Scientist: The site on papillomavirus protein E6 mixes greasy leucines and aromatic rings with several arginines. How does a small helical binder cover the nonpolar surface while accommodating those charges?

The target sequence is: MERLLPHNLEDYCRVFAISFFEIRMPCLFCKFTVPTVDLASFHCKQLRLVWRDSACFACCGKCIRLLAKHEFDHYCICVCKGTTLEHLCKKDLASVIVRCVECLSLLDFAEKLYCDRKGLPFYLVRTHWRNCCRNCLRKDDWEQCEY

The starting 63-residue minibinder is: SDEEIRRIYIELLLGDVDIKEQIKILEDLLKNASGKNKEMIKRIIKELKELKKELEKEYKKKQ

This is the structural model for those sequences.
């Protein structure tokens, strides 16, 4: 068994010998227990667990969206096309990690390609590339795309 | 605090980033940056370098 603290929920369950449904984990921002559905979403997004003084935290869906908006509004460095992004990263678009501007979900290759073909620009927010995932794009198509 | 929120954001997404590669990308962008963006990029690079040192310290302590 590893001596290192787990940084994802799969490892957390393995290290502490508990089921996913037994986890009671506070949100780092609001301090309330993260609902199980939000914890599953956190896991699927491949976000890292945060450890403070031996306490482990995740983030609920609402706080993730607030954080994503805050970081976009304050720390967007540049805006570029997919070709420029590939040049900067020295990687194919398929290999570049891109997250949603609204919910921080990982974009799969089809989502990245769709954004590029539709002329939706890629944003560099602090250290991470952002565009729109299919769920947020469909839901917010008329409200978000006019920024 | 704003500094704590910034650190938390980086930690949540740390798995997305090769710190060395990201510093190089930001340094390349810094060459053509001006004004407010230049200062923002410099701060982010500093934060990444500090994080890299902290991770290297923790690795050495385990050995």
């Amino acid at each position: 068994m590893e001596r290192l603290l787990p940084h994802n929920l799969e490892d957390y369950c393995r290290v502490f010998a508990i089921s996913f449904f037994e986890i009671r984990m506070p949100c780092l921002f609001c301090k309330f227990t993260v609902p199980t559905v939000d914890l599953a979403s956190f896991h699927c997004k491949q976000l890292r667990l945060v450890w403070r003084d031996s306490a482990c935290f995740a983030c609920c869906g609402k706080c993730i969206r607030l954080l994503a908006k805050h970081e976009f509004d304050h720390y967007c460095i540049c805006v570029c096309k997919g070709t420029t992004l590939e040049h900067l990263c020295k990687k194919d678009l398929a290999s570049v990690i891109v997250r949603c501007v609204e919910c921080l979900s990982l974009l799969d290759f089809a989502e990245k390609l769709y954004c590029d073909r539709k002329g939706l620009p890629f944003y560099l927010v602090r250290t991470h590339w952002r565009n729109c995932c299919r769920n947020c794009l469909r839901k917010d198509d008329w409200e978000q795309c006019e920024y | 605090s704003d500094e704590e929120i910034r650190r938390i954001y980086i930690e949540l997404l740390l798995g997305d980033v090769d710190i060395k590669e990201q510093i190089k990308i930001l340094e390349d962008l810094l060459k053509n940056a001006s004004g407010k963006n230049k200062e923002m990029i410099k701060r982010i690079i500093k934060e990444l370098k500090e994080l890299k040192k902290e991770l290297e310290k923790e690795y050495k302590k385990k050995q």

Colleague: Every structure and effect here is computed, not measured, and rests on how a structure prediction model rates the interface. Initially, the binder's first helix lies against target Phe42, Val50 and His128, its second against target Leu88 and Cys89, and its third against target Ile77 and Arg126. Each mutant is compared with the parent, the best binder up to that point.

Scientist: What does valine in place of Leu12 do in the first helix?

Colleague: Predicted binding is essentially unchanged, so the parent stays. Leucine rests on target Phe42, Val50 and Cys59, whereas valine meets target Leu47. Both keep a backbone hydrogen bond to target Arg48, which may explain the tolerance.

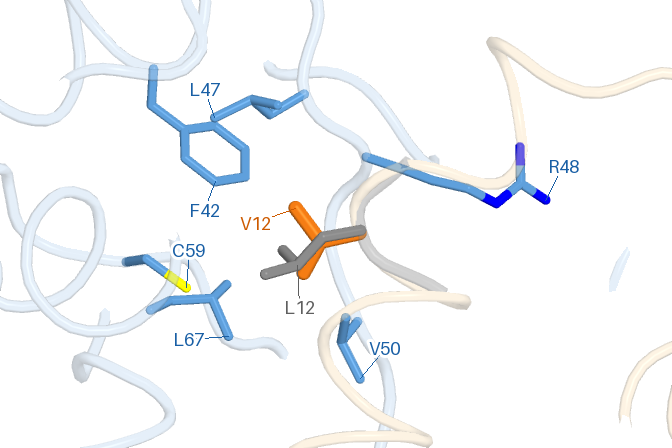
Valine in place of Leu12 near target Phe42, Leu47 and Val50, with the old side chain gray, the new one orange and target residues blue. Dashes in these pictures mark polar contacts in a single prediction; only those that persist from model to model count as bonds in the text.

Scientist: And glutamine in place of Leu26, valine in place of Ile44 and lysine in place of Leu48?

Colleague: Predicted affinity decreases, and the mutant is dropped. In the parent's third helix, Ile44 covers target Ile77 and Arg126, and Leu48 meets target Thr127; Leu26 only grazes that patch. The mutant cannot be placed reliably, so lost nonpolar coverage is only a guess.

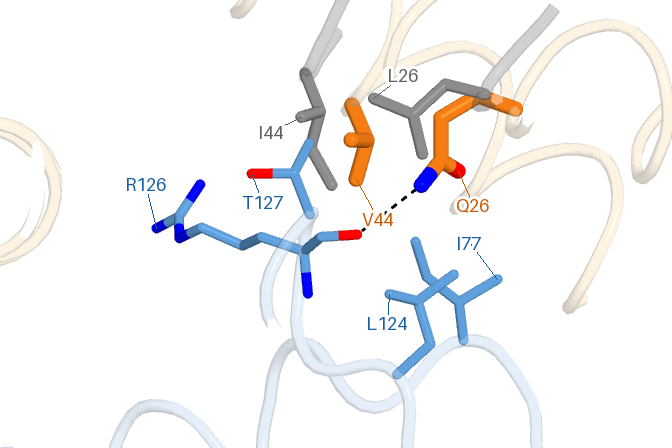
Valine in place of Ile44 and glutamine in place of Leu26, near target Ile77, Leu124 and Arg126.

Scientist: What about aspartate in place of Glu21, in the second helix?

Colleague: Predicted binding stays about level, and glutamate remains. The shorter acid loses the salt bridge to target Lys91, suggesting that this pair contributes little.

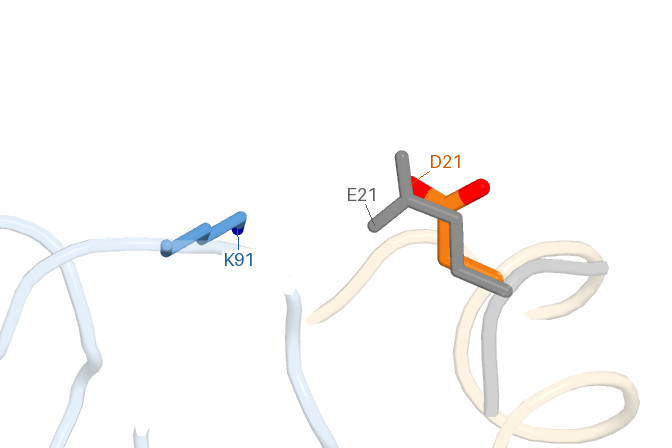
Aspartate in place of Glu21, near target Lys91.

Scientist: One turn along, valine in place of Ile25?

Colleague: Predicted affinity is about the same, so isoleucine stays. Both branched side chains touch target Cys89, and the extra carbon seems dispensable.

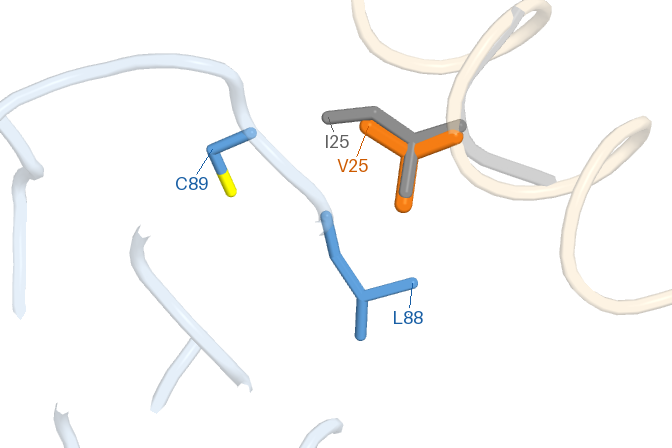
Valine in place of Ile25, beside target Leu88 and Cys89.

Scientist: How about phenylalanine in place of Tyr9 with tryptophan in place of Asn37?

Colleague: Predicted binding is reduced, and neither is kept. Tyr9 lies against target Leu67, Glu71 and Arg126 and hydrogen-bonds to target Arg130, while Asn37 skims target Ile77. The missing hydroxyl or the added bulk could matter, but no dependable pose emerges.

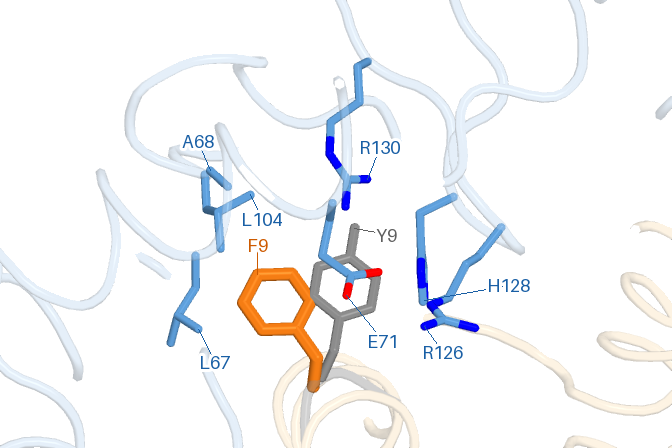
Phenylalanine in place of Tyr9, among target Leu67, Glu71, Arg126 and Arg130.

Scientist: In the third helix, leucine in place of Met40 and lysine in place of Arg43?

Colleague: Predicted binding is improved, making this the parent. Leu40 keeps methionine's contact with target Tyr75 and adds target Ile77, whose backbone gains a hydrogen bond from binder Asn37. Lys43 only brushes that tyrosine. Broader packing is a plausible cause, though neither change is isolated.

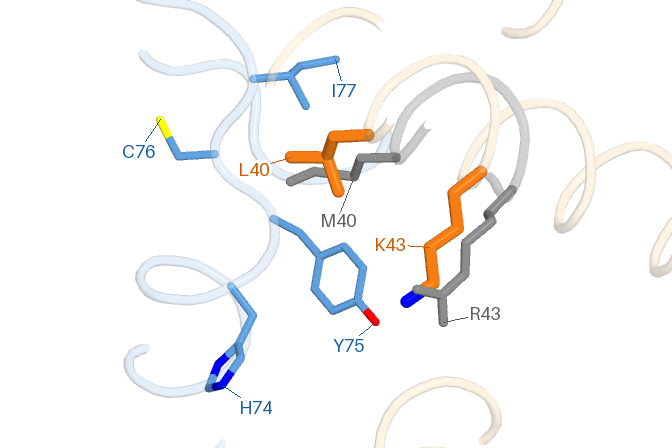
Leucine in place of Met40 and lysine in place of Arg43, near target Tyr75 and Ile77.

Scientist: What follows from valine in place of Leu29?

Colleague: Predicted affinity increases, and valine carries forward. Either residue sits on target Leu88 from the second helix, and binder Asn37 loses its hydrogen bond, so the contacts don't explain the gain.

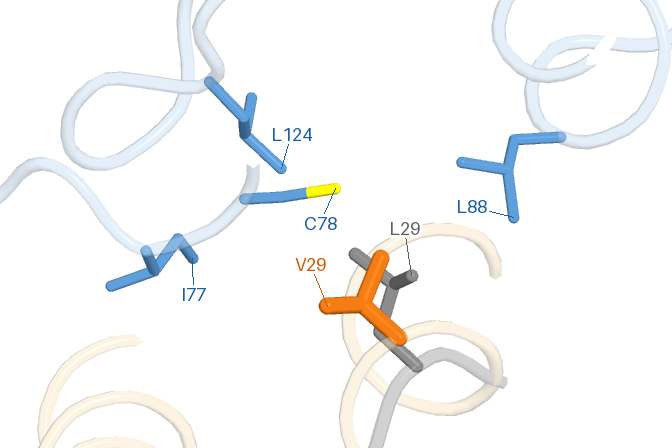
Valine in place of Leu29, near target Cys78 and Leu88.

Scientist: Suppose we have arginine in place of Ile44 and tyrosine in place of Leu48?

Colleague: Predicted affinity decreases sharply, and the parent stands. No trustworthy pose results. The original aliphatic pair covers target Ile77, Arg126 and Thr127, where extra bulk, or a positive charge beside an arginine, may fit poorly.

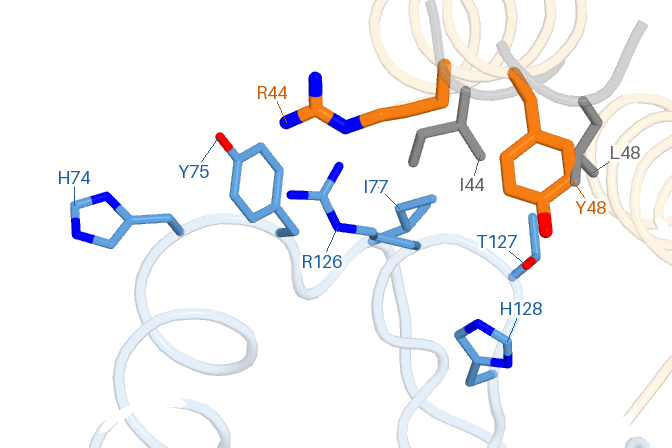
Arginine in place of Ile44 and tyrosine in place of Leu48, near target Ile77, Arg126 and Thr127.

Scientist: And threonine in place of Leu13 alone?

Colleague: Predicted binding is greatly reduced, so leucine stays. It nestles against target Leu47, Arg99 and His128, with a backbone hydrogen bond to that histidine. The mutant's placement is uncertain, but threonine is probably too short and polar for this surface.

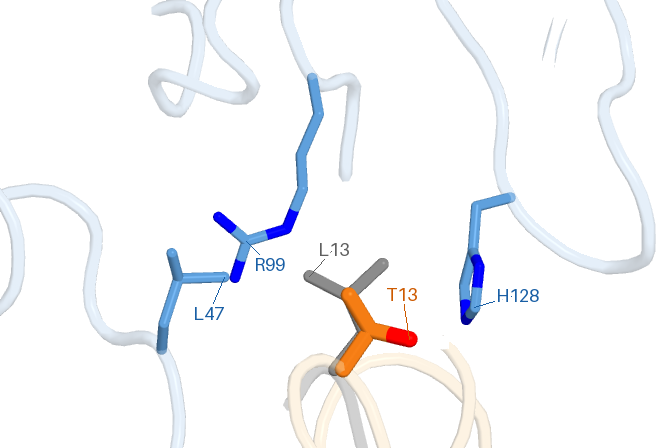
Threonine in place of Leu13, near target Leu47, Arg99 and His128.

Scientist: What of methionine in place of Leu12, tyrosine in place of Leu13 and serine in place of Gly15?

Colleague: Together they reduce predicted binding and are discarded. Met12 keeps the backbone bond but loses leucine's packing, Tyr13 loses target Arg99, and loop residue Ser15 hardly reaches the target. Binder Glu11 also leaves target Val50, suggesting a loosened first helix.

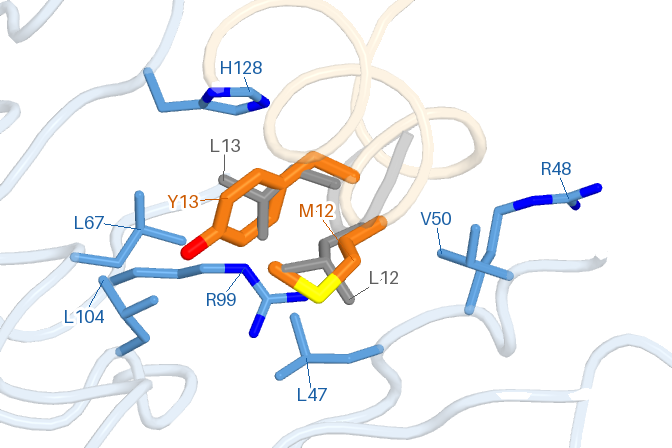
Methionine in place of Leu12 and tyrosine in place of Leu13, near target Leu47, Val50, Arg99 and His128.

Scientist: Glutamate in place of Leu26, with tyrosine in place of Leu40?

Colleague: Predicted affinity decreases, and both leucines remain. Position 26 stays marginal to the interface, while Tyr40 holds target Tyr75 but loses target Ile77, as does binder Ile44. Either the ring or the new charge might disturb this nonpolar patch.

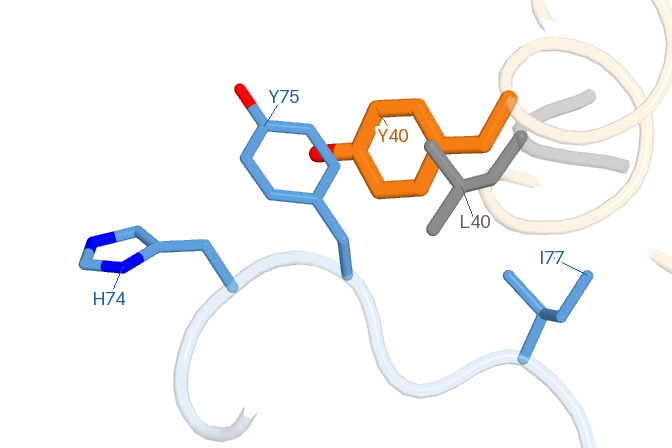
Tyrosine in place of Leu40, beside target Tyr75 and Ile77.

Scientist: What does histidine in place of Ile44 do?

Colleague: It reduces predicted binding and is not kept. Histidine still touches target Ile77 and Arg126 and adds target Tyr75, but a flat, polar ring may match them less well.

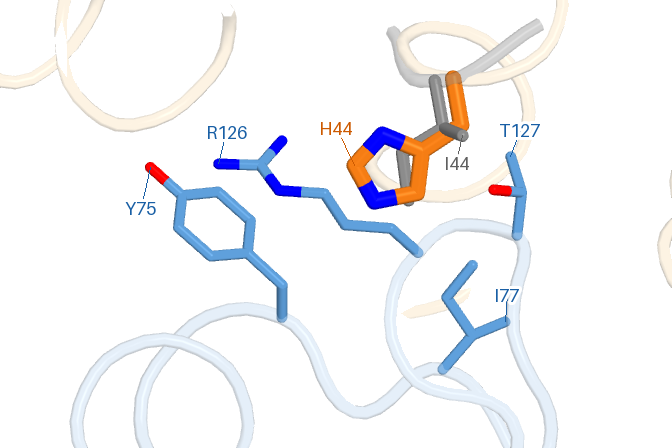
Histidine in place of Ile44, near target Tyr75, Ile77 and Arg126.

Scientist: And methionine in place of Ile44?

Colleague: Predicted affinity decreases here too, leaving the parent as it is. Methionine reaches the same residues as histidine, so polarity cannot be the whole explanation. Isoleucine's compact, branched shape may be what suits this spot.

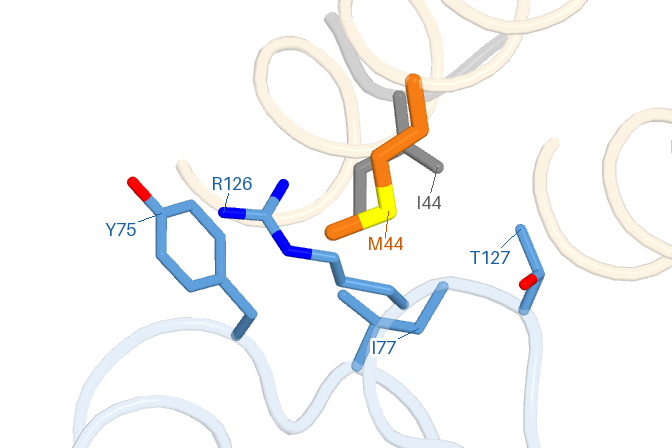
Methionine in place of Ile44, near target Tyr75, Ile77 and Arg126.

Scientist: How about arginine in place of Tyr9 and methionine in place of Leu13?

Colleague: Predicted binding is improved, and this becomes the parent. Both positions give up their packing and hydrogen bonds, with Arg9 merely grazing target Phe29 and Met13 target Leu47. The binder shifts, bringing its Leu14 onto target Arg99 and His128 and its Val17 onto target Thr127. The gain may come from that new seating.

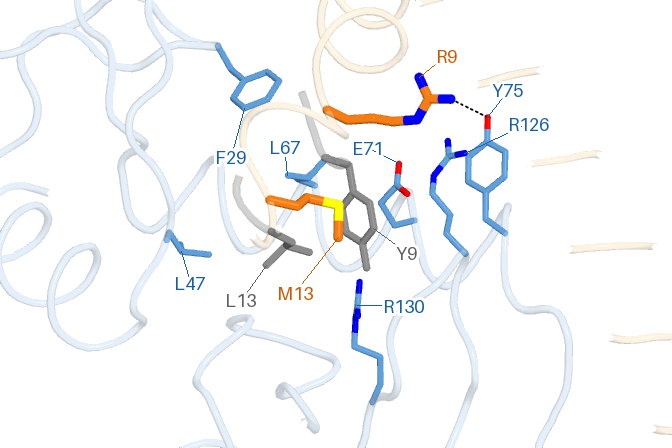
Arginine in place of Tyr9 and methionine in place of Leu13, with target Phe29, Leu47, Glu71 and Arg130.

Scientist: Near the binder's amino terminus, leucine in place of Ile5?

Colleague: Predicted binding is effectively unchanged, so isoleucine stays. Leucine finds target Phe29 where isoleucine has no steady partner, but binder Val17 loses target Thr127, perhaps an even trade.

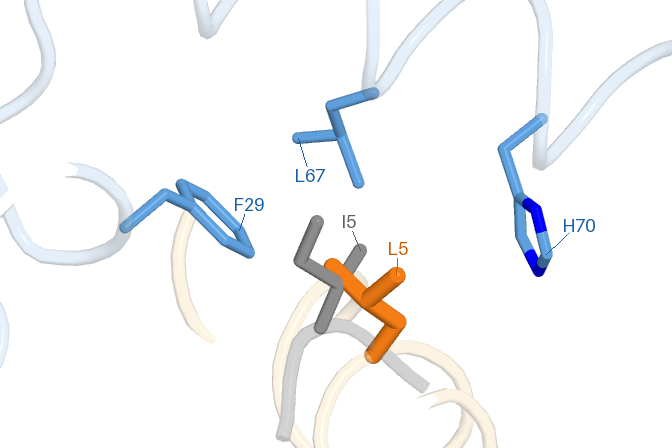
Leucine in place of Ile5, near target Phe29, Leu67 and His70.

Scientist: What about isoleucine in place of Asp28 and alanine in place of Leu40?

Colleague: Predicted affinity decreases steeply, and neither survives. Ile28 touches target Leu88 but cannot make aspartate's salt bridge to target Lys90. Ala40 loses the contact leucine now has with target Cys78, and the binder moves. Either loss could be responsible.

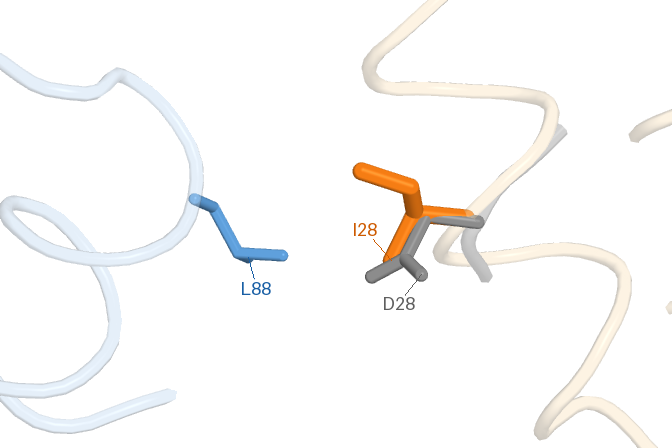
Isoleucine in place of Asp28 near target Leu88, with the old binder laid onto the new pose.

Scientist: Take glutamate in place of Asp2, alanine in place of Glu47 and glutamate in place of Lys62.

Colleague: Predicted affinity increases, and all three enter the parent. Lys62 sits near the like charge of target Arg52, whereas Glu62 forms a salt bridge with target Arg48 and leans on target Trp51. Position 47 still touches target Ile77, and position 2 still lacks a steady partner. Binder Arg7 and Ile8 also gain packing. The charge reversal is an appealing explanation, but is not tested alone.

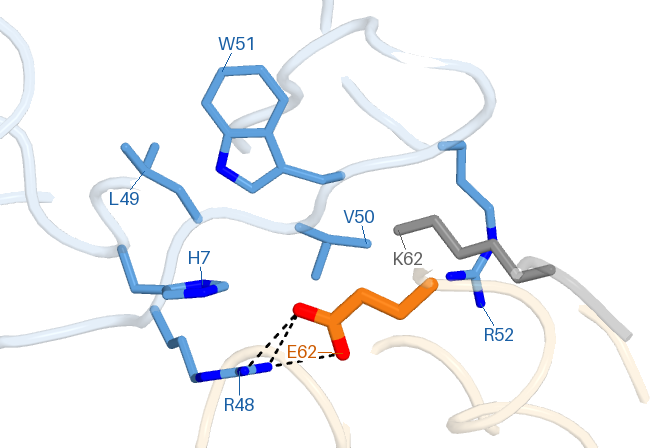
Glutamate in place of Lys62 near target Arg48, Trp51 and Arg52, with the old binder laid onto the new pose.

Scientist: And tryptophan in place of Lys61 with valine in place of Glu62?

Colleague: Predicted binding is strongly reduced, so the parent holds. Lys61's contact with target Arg52 disappears, as do Glu62's salt bridge and packing. Neither replacement settles on the target, and the pose changes. This end of the third helix seems to need more than hydrophobic bulk.

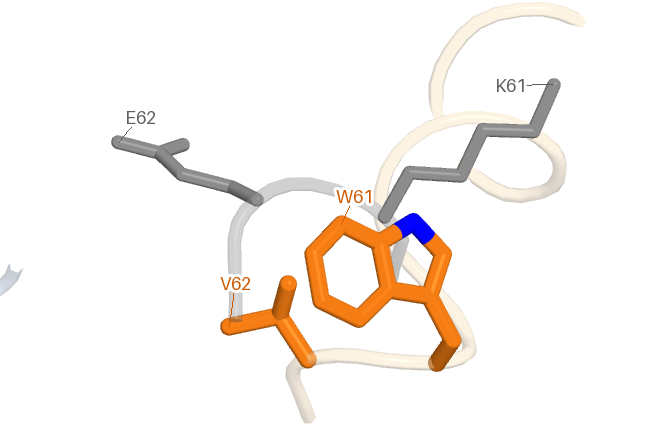
Tryptophan in place of Lys61 and valine in place of Glu62, with the old binder laid onto the new pose.

Scientist: What about alanine in place of Leu14 and glutamate in place of Leu51?

Colleague: There is a large decrease in predicted affinity, and both are rejected. Leu14 covers target Arg99, Leu104 and His128, while alanine only skims target Arg48 in a shifted pose. Glu51 keeps leucine's contacts and adds a salt bridge to target Arg126, so a new ion pair is no guarantee of a gain.

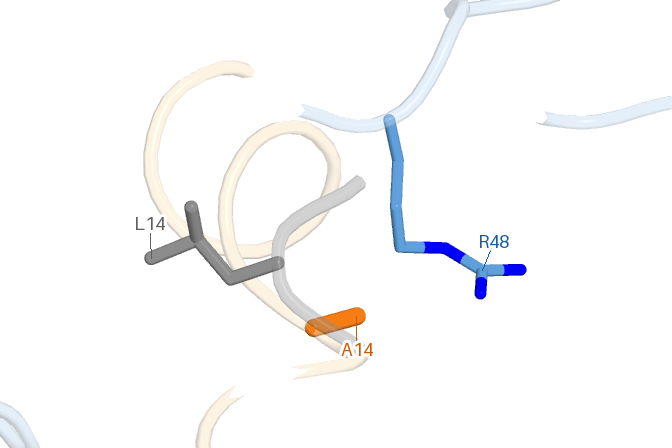
Alanine in place of Leu14 near target Arg48, with the old binder laid onto the new pose.

Scientist: Which design comes out best overall?

Colleague: The one carrying Glu2, Arg9, Met13, Val29, Leu40, Lys43, Ala47 and Glu62. Its predicted binding is greatly improved over the start, and its interface is modelled with confidence.

Its sequence is: SEEEIRRIRIELMLGDVDIKEQIKILEDVLKNASGKNKELIKKIIKALKELKKELEKEYKKEQ

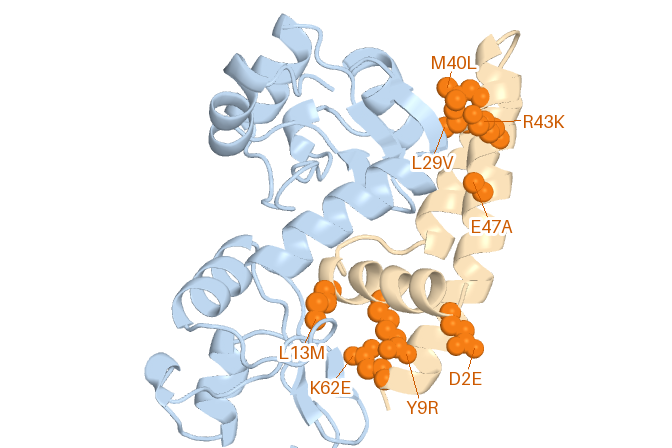
The whole final complex, with the target pale blue, the binder pale orange and side chains that differ from the start as orange spheres.

Scientist: So what does this target want from a binder?

Colleague: The predictions favor sizeable nonpolar side chains on the first helix. In the final pose, binder Ile10 meets target Phe29 and Leu67, and binder Leu14 covers target Arg99, Leu104 and His128. Binder Met13 occupies the patch formed by target Phe42, Val50 and Cys59, which binder Leu12 holds at the start.

On the other helices, they favor valine at 29, isoleucine at 44 against target Ile77, and leucines at 48 and 51 by target Thr127. Around this core, binder acids Asp16, Asp28, Glu58 and Glu62 pair with target Arg99, Lys90, Arg52 and Arg48 respectively, though none of these pairs is tested alone.

The predictions argue against threonine at 13 and histidine or methionine at 44. Less certainly, because those changes come in combinations, they also disfavor alanine at 14 or 40, polar residues at 26, and hydrophobic replacements for the charges at 28, 61 and 62.